Substitutions in a minibinder against ribosomal protein bL12

The target, large ribosomal subunit protein bL12 from Malacoplasma penetrans: MAKLSAKDIIDSLKEMSMLEIKDLIEAIETEFGVSAAAPVAVAAAPAGGAAAPSEVTVTLKDVGGNKVAVIKVVREITGLGLMEAKALVDNAPSKVKEGVKLADAENMKKQFAEAGATVEW

The starting binder, 68 residues long: SEYMMMVAVDAAVRALGIIGMLGTEDDVREARDILIEKVRNSDQSDDMKDLLIDELNMGAARTIRRMQ

A model of the two together, with the target as the first chain:
Amino acid sequence: MAKLSAKDIIDSLKEMSMLEIKDLIEAIETEFGVSAAAPVAVAAAPAGGAAAPSEVTVTLKDVGGNKVAVIKVVREITGLGLMEAKALVDNAPSKVKEGVKLADAENMKKQFAEAGATVEW
Amino acid sequence: SEYMMMVAVDAAVRALGIIGMLGTEDDVREARDILIEKVRNSDQSDDMKDLLIDELNMGAARTIRRMQ
């Protein structure tokens, strides 16, 4: 029995359902106590210093009826991963981004409105 | 369900990372394409498929950048 190779994993992926893949990766990470593909841990704190008076915190107030579209907008605006963006949408009302200039906040409002969502600041 | 598919794709991106640790950039790209095809063949809406495929492409790109 040869040790596991990238080719062996690829061949297995061809035969596995997406759910089977999820279960395998979760089991690997649980057994070894690490994330198998820890992405570059970009600190999610692009905190500017004290916010200038002209900057606002944009809050997702109402998601509307198209959650997938709203998740796409959140990912585009924030750079969050898929599950993090989904959590933000599911936990609405939720803060989308702090320290946003008013012009940028108006653009974000338009993007969210196109997805059927309402933001406020 | 949309939730379960999103969780599955998130896990699949982690699988791309494992493949990157074991193989080459071409191996990562091959795995990415296999996973994209699974998403395309799913019962998900076109909007959901677009979201999931974009996540797979971005995840593979992150893994490949790390390998360089």

The site had two parts. Binder helices 1 and 2 met a largely hydrophobic surface that included target Ile10, Leu13, Met18 and Ile25. Helix 3 and the start of helix 1 met target Leu82, Met83 and the basic residues nearby. All structures and binding changes here came from computation, and none was measured. Below, residues belong to the binder unless marked as the target's, and the parent sequence means the best design up to that point.

1. With p.Leu22Val, predicted binding was essentially unchanged, and the parent sequence stayed. Both side chains rested against target Ala6 from helix 1, suggesting that leucine's extra reach added little.

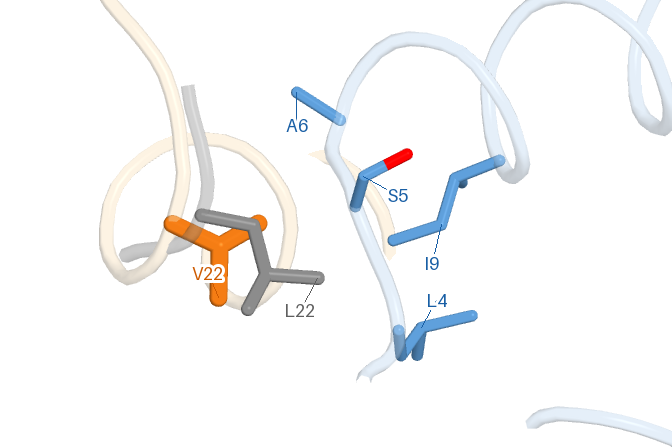
The p.Leu22Val substitution near target Ala6 and Ile9, with the old side chain gray, the new one orange and target residues blue. Only one of the repeated predictions is pictured each time, with dashes for its possible hydrogen bonds; only those that persist from model to model count as bonds in the text.

2. The p.Val7Glu mutant was favored by the calculation and became the parent sequence. In helix 1, valine had lain against target Lys22 and Met83. Glutamate kept only the lysine contact but added a salt bridge to it. That charge pairing probably outweighed the lost packing, which included Met4 against the same lysine.

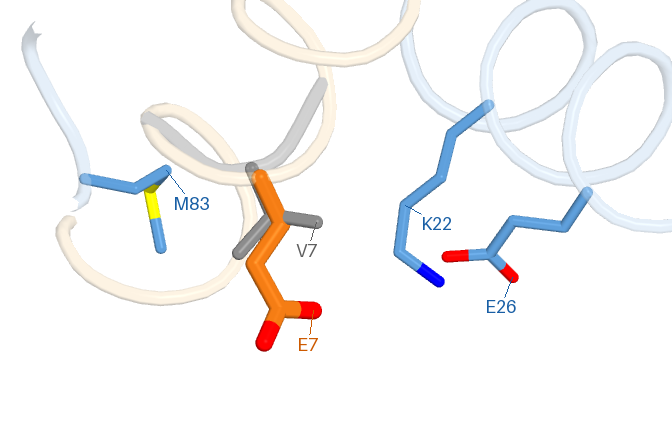
The p.Val7Glu substitution with target Lys22, Glu26 and Met83.

3. Predicted binding improved with p.Tyr3Asp, which was carried forward. Tyrosine, early in helix 1, had leaned on target Lys86. Aspartate preserved that contact and formed salt bridges with target Lys67 and Lys86, so a small acid apparently suited these lysines better than an aromatic ring.

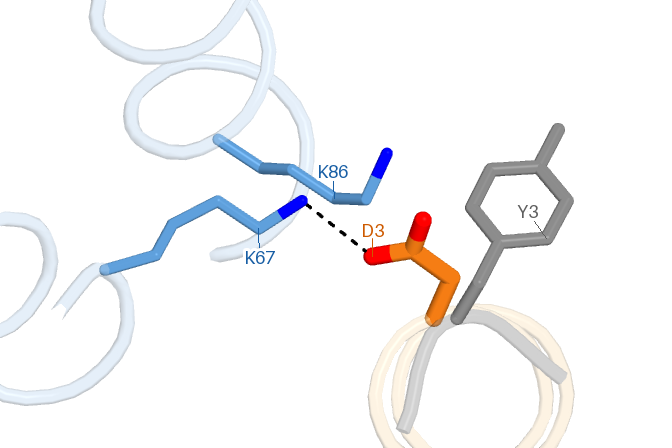
The p.Tyr3Asp substitution with target Lys67 and Lys86.

4. The mutant p.Ala8Glu + p.Asp27Arg + p.Ile34Trp + p.Arg66Phe underperformed in silico and was dropped. In helix 2, reversing the charge at position 27 removed a salt bridge to target Lys7, and Trp34 lost isoleucine's contact with target Leu13. Glu8 put a charge against hydrophobic target Met18 and Leu19, while Phe66 still met target Ala38. No single cause could be separated.

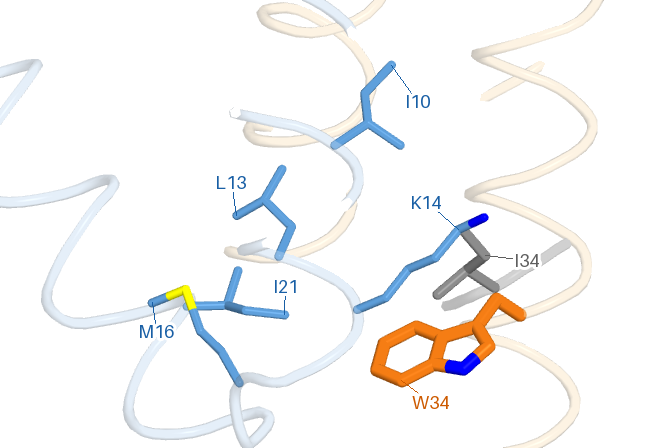
The p.Ile34Trp substitution near target Ile10, Leu13 and Lys14.

5. The calculation rated p.Arg14Thr about level with the parent sequence, which was retained. Threonine kept arginine's helix 1 contacts with target Ile25 and Ala37 and added target Ala36, but gave up the salt bridge to target Glu29. That bridge therefore seemed dispensable.

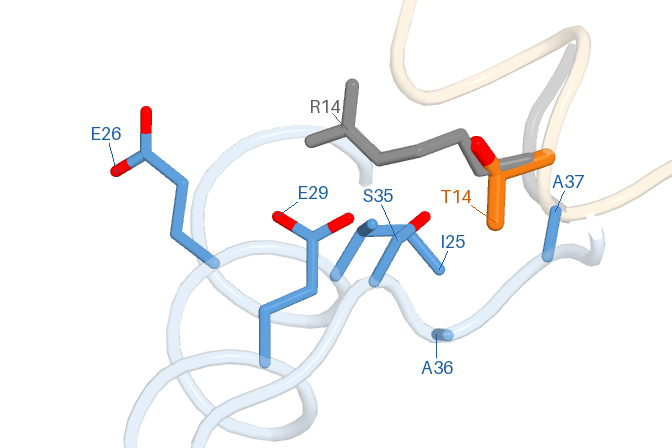
The p.Arg14Thr substitution with target Ile25, Glu29, Ala36 and Ala37.

6. Combining p.Asp27Glu + p.Ile34Asp + p.Leu35Arg + p.Arg66Gln gave a poorer predicted binder, which was discarded. Glu27 lacked the bridge to target Lys7, and Gln66 let go of target Ala38. Asp34 only grazed target Lys14, where isoleucine had covered target Leu13 as well. Arg35 gained hydrogen bonds to the backbone of target Leu13 and Met16, apparently too little compensation.

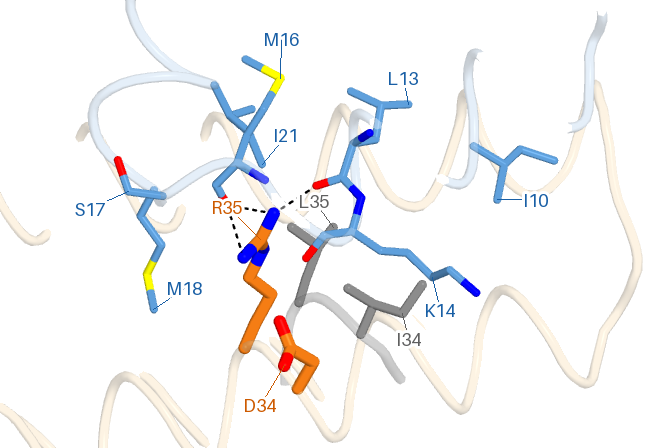
The p.Ile34Asp + p.Leu35Arg substitutions near target Leu13, Lys14, Met16 and Met18.

7. The p.Leu52Ala substitution left predicted binding about the same and was not kept. This helix 3 leucine had only brushed target Leu82, so there was probably little to lose. Alanine made no lasting contact, and Val9 now reached that target residue.

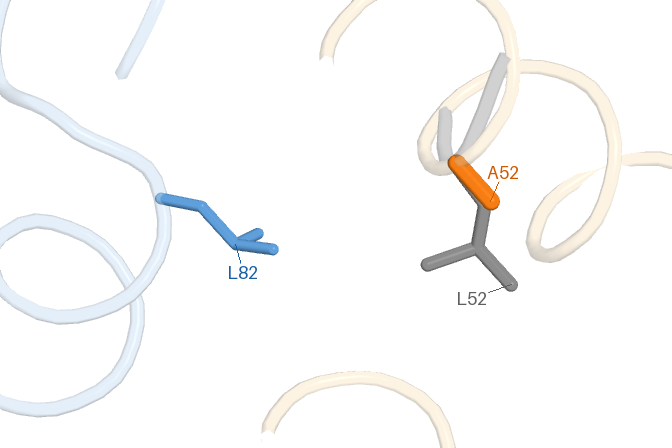
The p.Leu52Ala substitution with target Leu82.

8. The mutant p.Met4Ile + p.Met58Arg + p.Ala60Ser outperformed the parent sequence in silico and replaced it. The contacts did not explain why. Ile4 touched target Leu19 more lightly than methionine had, and Ser60, like alanine, stayed off the interface. In helix 3, Arg58 packed more closely against target Arg75, but brought two positive charges together.

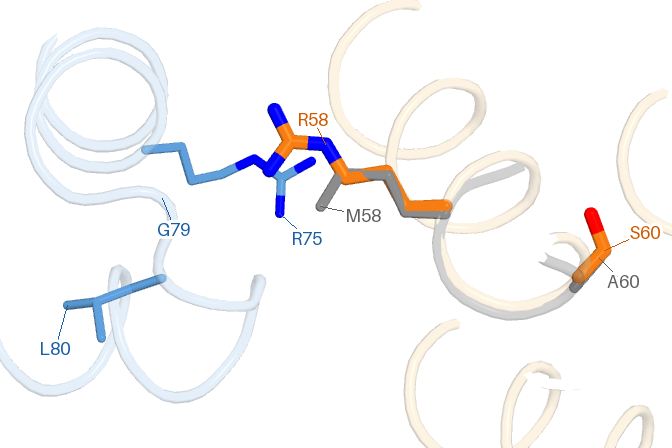
The p.Met58Arg + p.Ala60Ser substitutions with target Arg75, Gly79 and Leu80.

9. With p.Glu2Gln + p.Gly17Met + p.Glu37Arg + p.Gln44Tyr, the design was a better predicted binder, and all four were carried forward. Met17 reached target Ala37, where glycine had offered nothing, and replacing glycine may also have steadied helix 1. Position 2 still skimmed target Val68, and positions 37 and 44 remained out of contact. Elsewhere, Asp50 gained a salt bridge to target Lys72. No one substitution could take the credit.

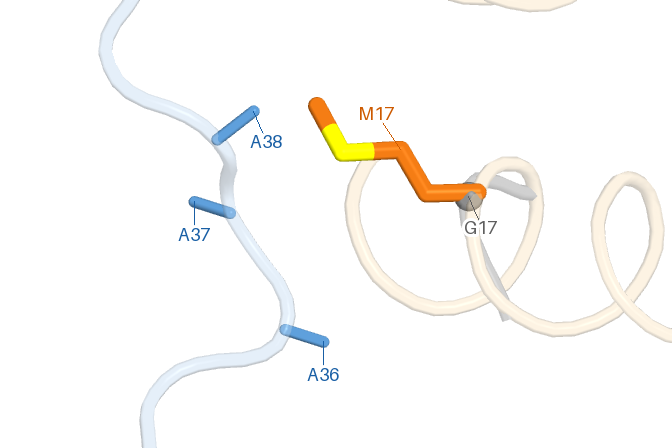
The p.Gly17Met substitution with target Ala36, Ala37 and Ala38.

10. The mutant p.Asp3Lys + p.Met5Glu + p.Met6Glu + p.Arg14Val was strongly disfavored by the calculation and set aside. The binder shifted on the target. Lys3 lost aspartate's bridges to target Lys67 and Lys86, plausibly through repulsion. The glutamates met target Val68, abandoning the methionines' hydrophobic contacts with target Met18, Ile71 and Leu82. Val14 settled among hydrophobic residues around target Ile25.

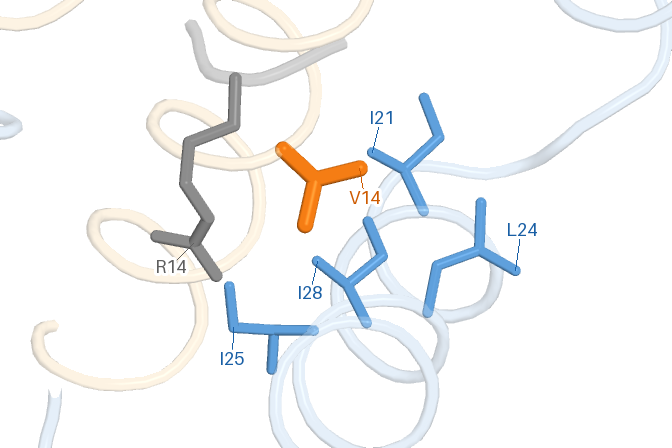
The p.Arg14Val substitution with target Ile21, Leu24, Ile25 and Ile28, the old binder overlaid on the new pose.

11. Predicted binding was greatly reduced by p.Ile34Trp + p.Asp47Tyr + p.Leu51Ile + p.Glu55Trp, so the parent sequence stood. The binder could not be placed reliably, leaving its new contacts unknown. In helix 3, Asp47 and Glu55 had paired with target Lys72 and Arg75, and Leu51 had nestled against both and against target Ile71 and Leu82. Trading those acids for bulky aromatics was one plausible cause.

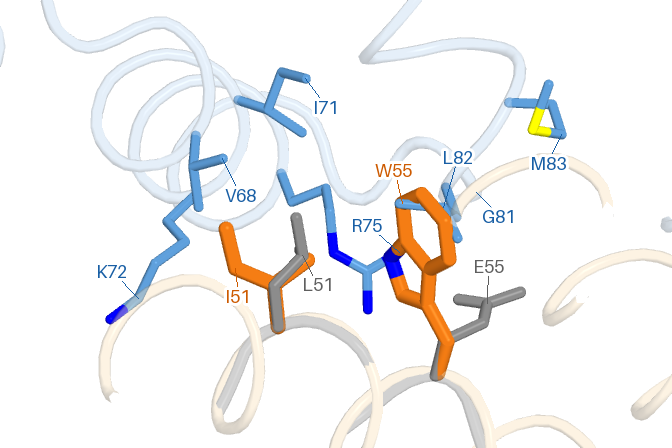
The p.Leu51Ile + p.Glu55Trp substitutions overlaid on the earlier design's pose, with target Lys72, Arg75 and Leu82.

12. The mutant p.Ala11Met + p.Ala31Met + p.Lys38Ala was a poorer predicted binder and was not adopted. Both methionines touched more of the target than the alanines had. Ala38, however, lost everything lysine had supplied from helix 2: hydrogen bonds to the backbone of target Leu13, Lys14 and Met16, and packing against target Met18 and Ile21. An ammonium group suits exposed carbonyls at a helix end, so this loss may have dominated.

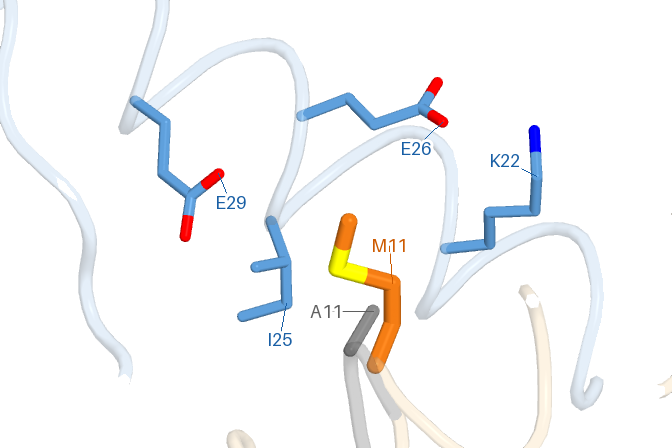
The p.Ala11Met substitution with target Lys22, Ile25 and Glu26.

13. The combination p.Asp3Trp + p.Met48Phe + p.Glu55Asp + p.Arg58Met underperformed badly in silico and was rejected. Trp3 lay against target Met83 and Lys86 without aspartate's salt bridges, a likely cost given the earlier comparison with tyrosine. Phe48 and Asp55 kept their predecessors' partners, but Met58 loosened from target Arg75, and Asp47 lost its bridge to target Lys72.

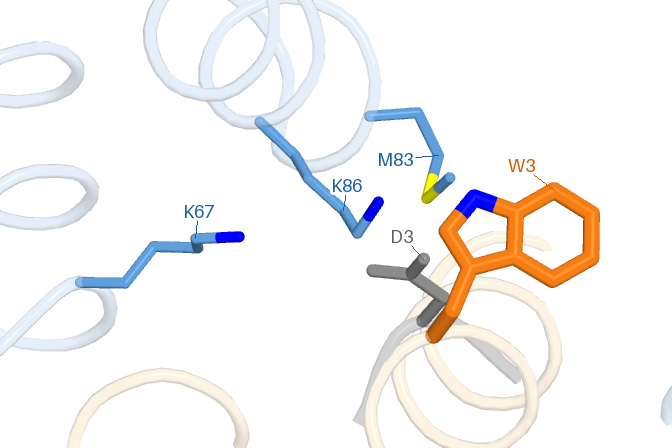
The p.Asp3Trp substitution with target Lys67, Met83 and Lys86.

14. With p.Ala8Thr + p.Ala12Val + p.Leu22Arg, predicted binding fell sharply, and the parent sequence remained. Arg22 exchanged packing against target Ala6 for a hydrogen bond to the backbone of target Leu4. Thr8 and Val12 made more contact around target Met18, yet Met5, Glu7 and Ala11 each lost a partner. The larger, β-branched side chains may have disturbed the seating of helix 1.

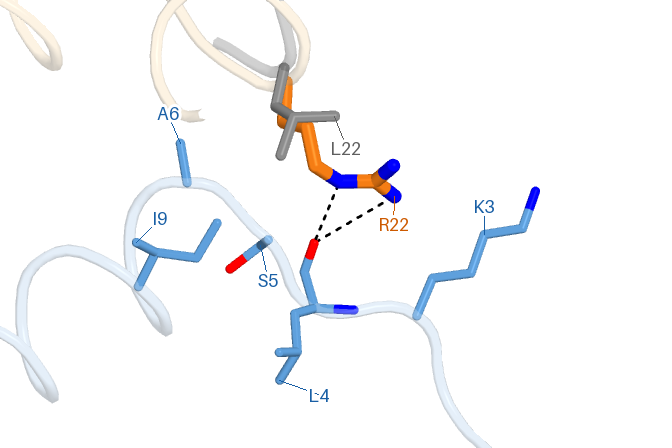
The p.Leu22Arg substitution with target Leu4, Ala6 and Ile9.

15. The mutant p.Gln2Met + p.Ala12Pro + p.Met17Phe + p.Ala31Ile was a far poorer predicted binder and was discarded. No dependable arrangement of the complex emerged. Apart from Met17 against target Ala37, the replaced residues had made only glancing contacts. Proline in the middle of helix 1 was a natural suspect, since it interrupts helical hydrogen bonding, but it was not tested alone.

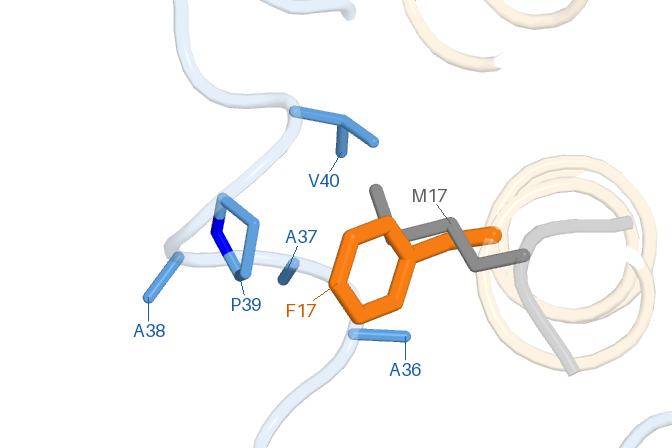
The p.Met17Phe substitution with target Ala36 through Val40.

16. The p.Arg14Trp mutant was disfavored by the calculation and was not kept. Tryptophan met target Pro39 instead of target Ile25, Glu29 and Ala37, and neighboring Ala15, Met17 and Ile18 lost contacts too. Because threonine had been tolerated, the ring's bulk was a likelier cause than the missing charge.

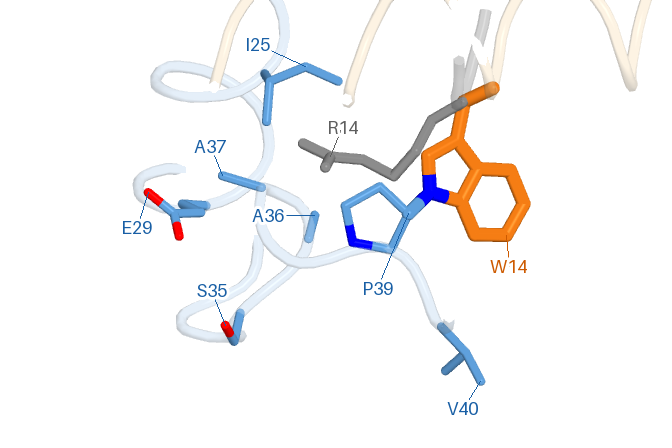
The p.Arg14Trp substitution with target Ile25, Glu29, Ala37 and Pro39.

The best design was mutant 9, a far better predicted binder than the start, with a confidently modelled interface. It had accumulated p.Glu2Gln + p.Tyr3Asp + p.Met4Ile + p.Val7Glu + p.Gly17Met + p.Glu37Arg + p.Gln44Tyr + p.Met58Arg + p.Ala60Ser.

Its sequence: SQDIMMEAVDAAVRALMIIGMLGTEDDVREARDILIRKVRNSDYSDDMKDLLIDELNRGSARTIRRMQ

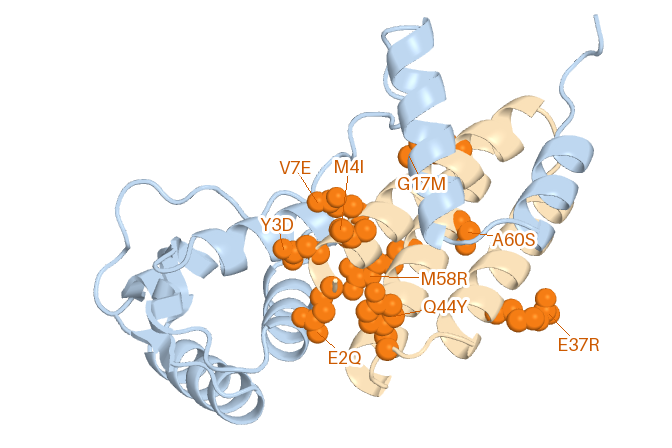
The whole final complex, with the target pale blue, the binder pale orange and side chains that differ from the start as orange spheres.

Overall, the predictions favored acids facing the target's basic residues. The clearest evidence came from single substitutions: Asp3 beside target Lys67 and Lys86, and Glu7 beside target Lys22, although the latter pair showed only packing in the final model. Asp27 and Glu30 likewise paired with target Lys7, and Asp47, Asp50, Asp54 and Glu55 with target Lys72 or Arg75.

The favored designs also kept hydrophobic side chains at binder positions 5, 6, 19, 34 and 51, alanines at 8, 11 and 12, and Lys38 against the target backbone, and the best added Met17. These preferences rested on contacts and combined substitutions, so they were less certain. Positions 14, 22 and 52 tolerated smaller residues. The calculation disfavored tryptophan at 14, along with combinations that removed the interface acids or Lys38, put charges on hydrophobic contacts, or introduced β-branched residues or proline at positions 8 and 12.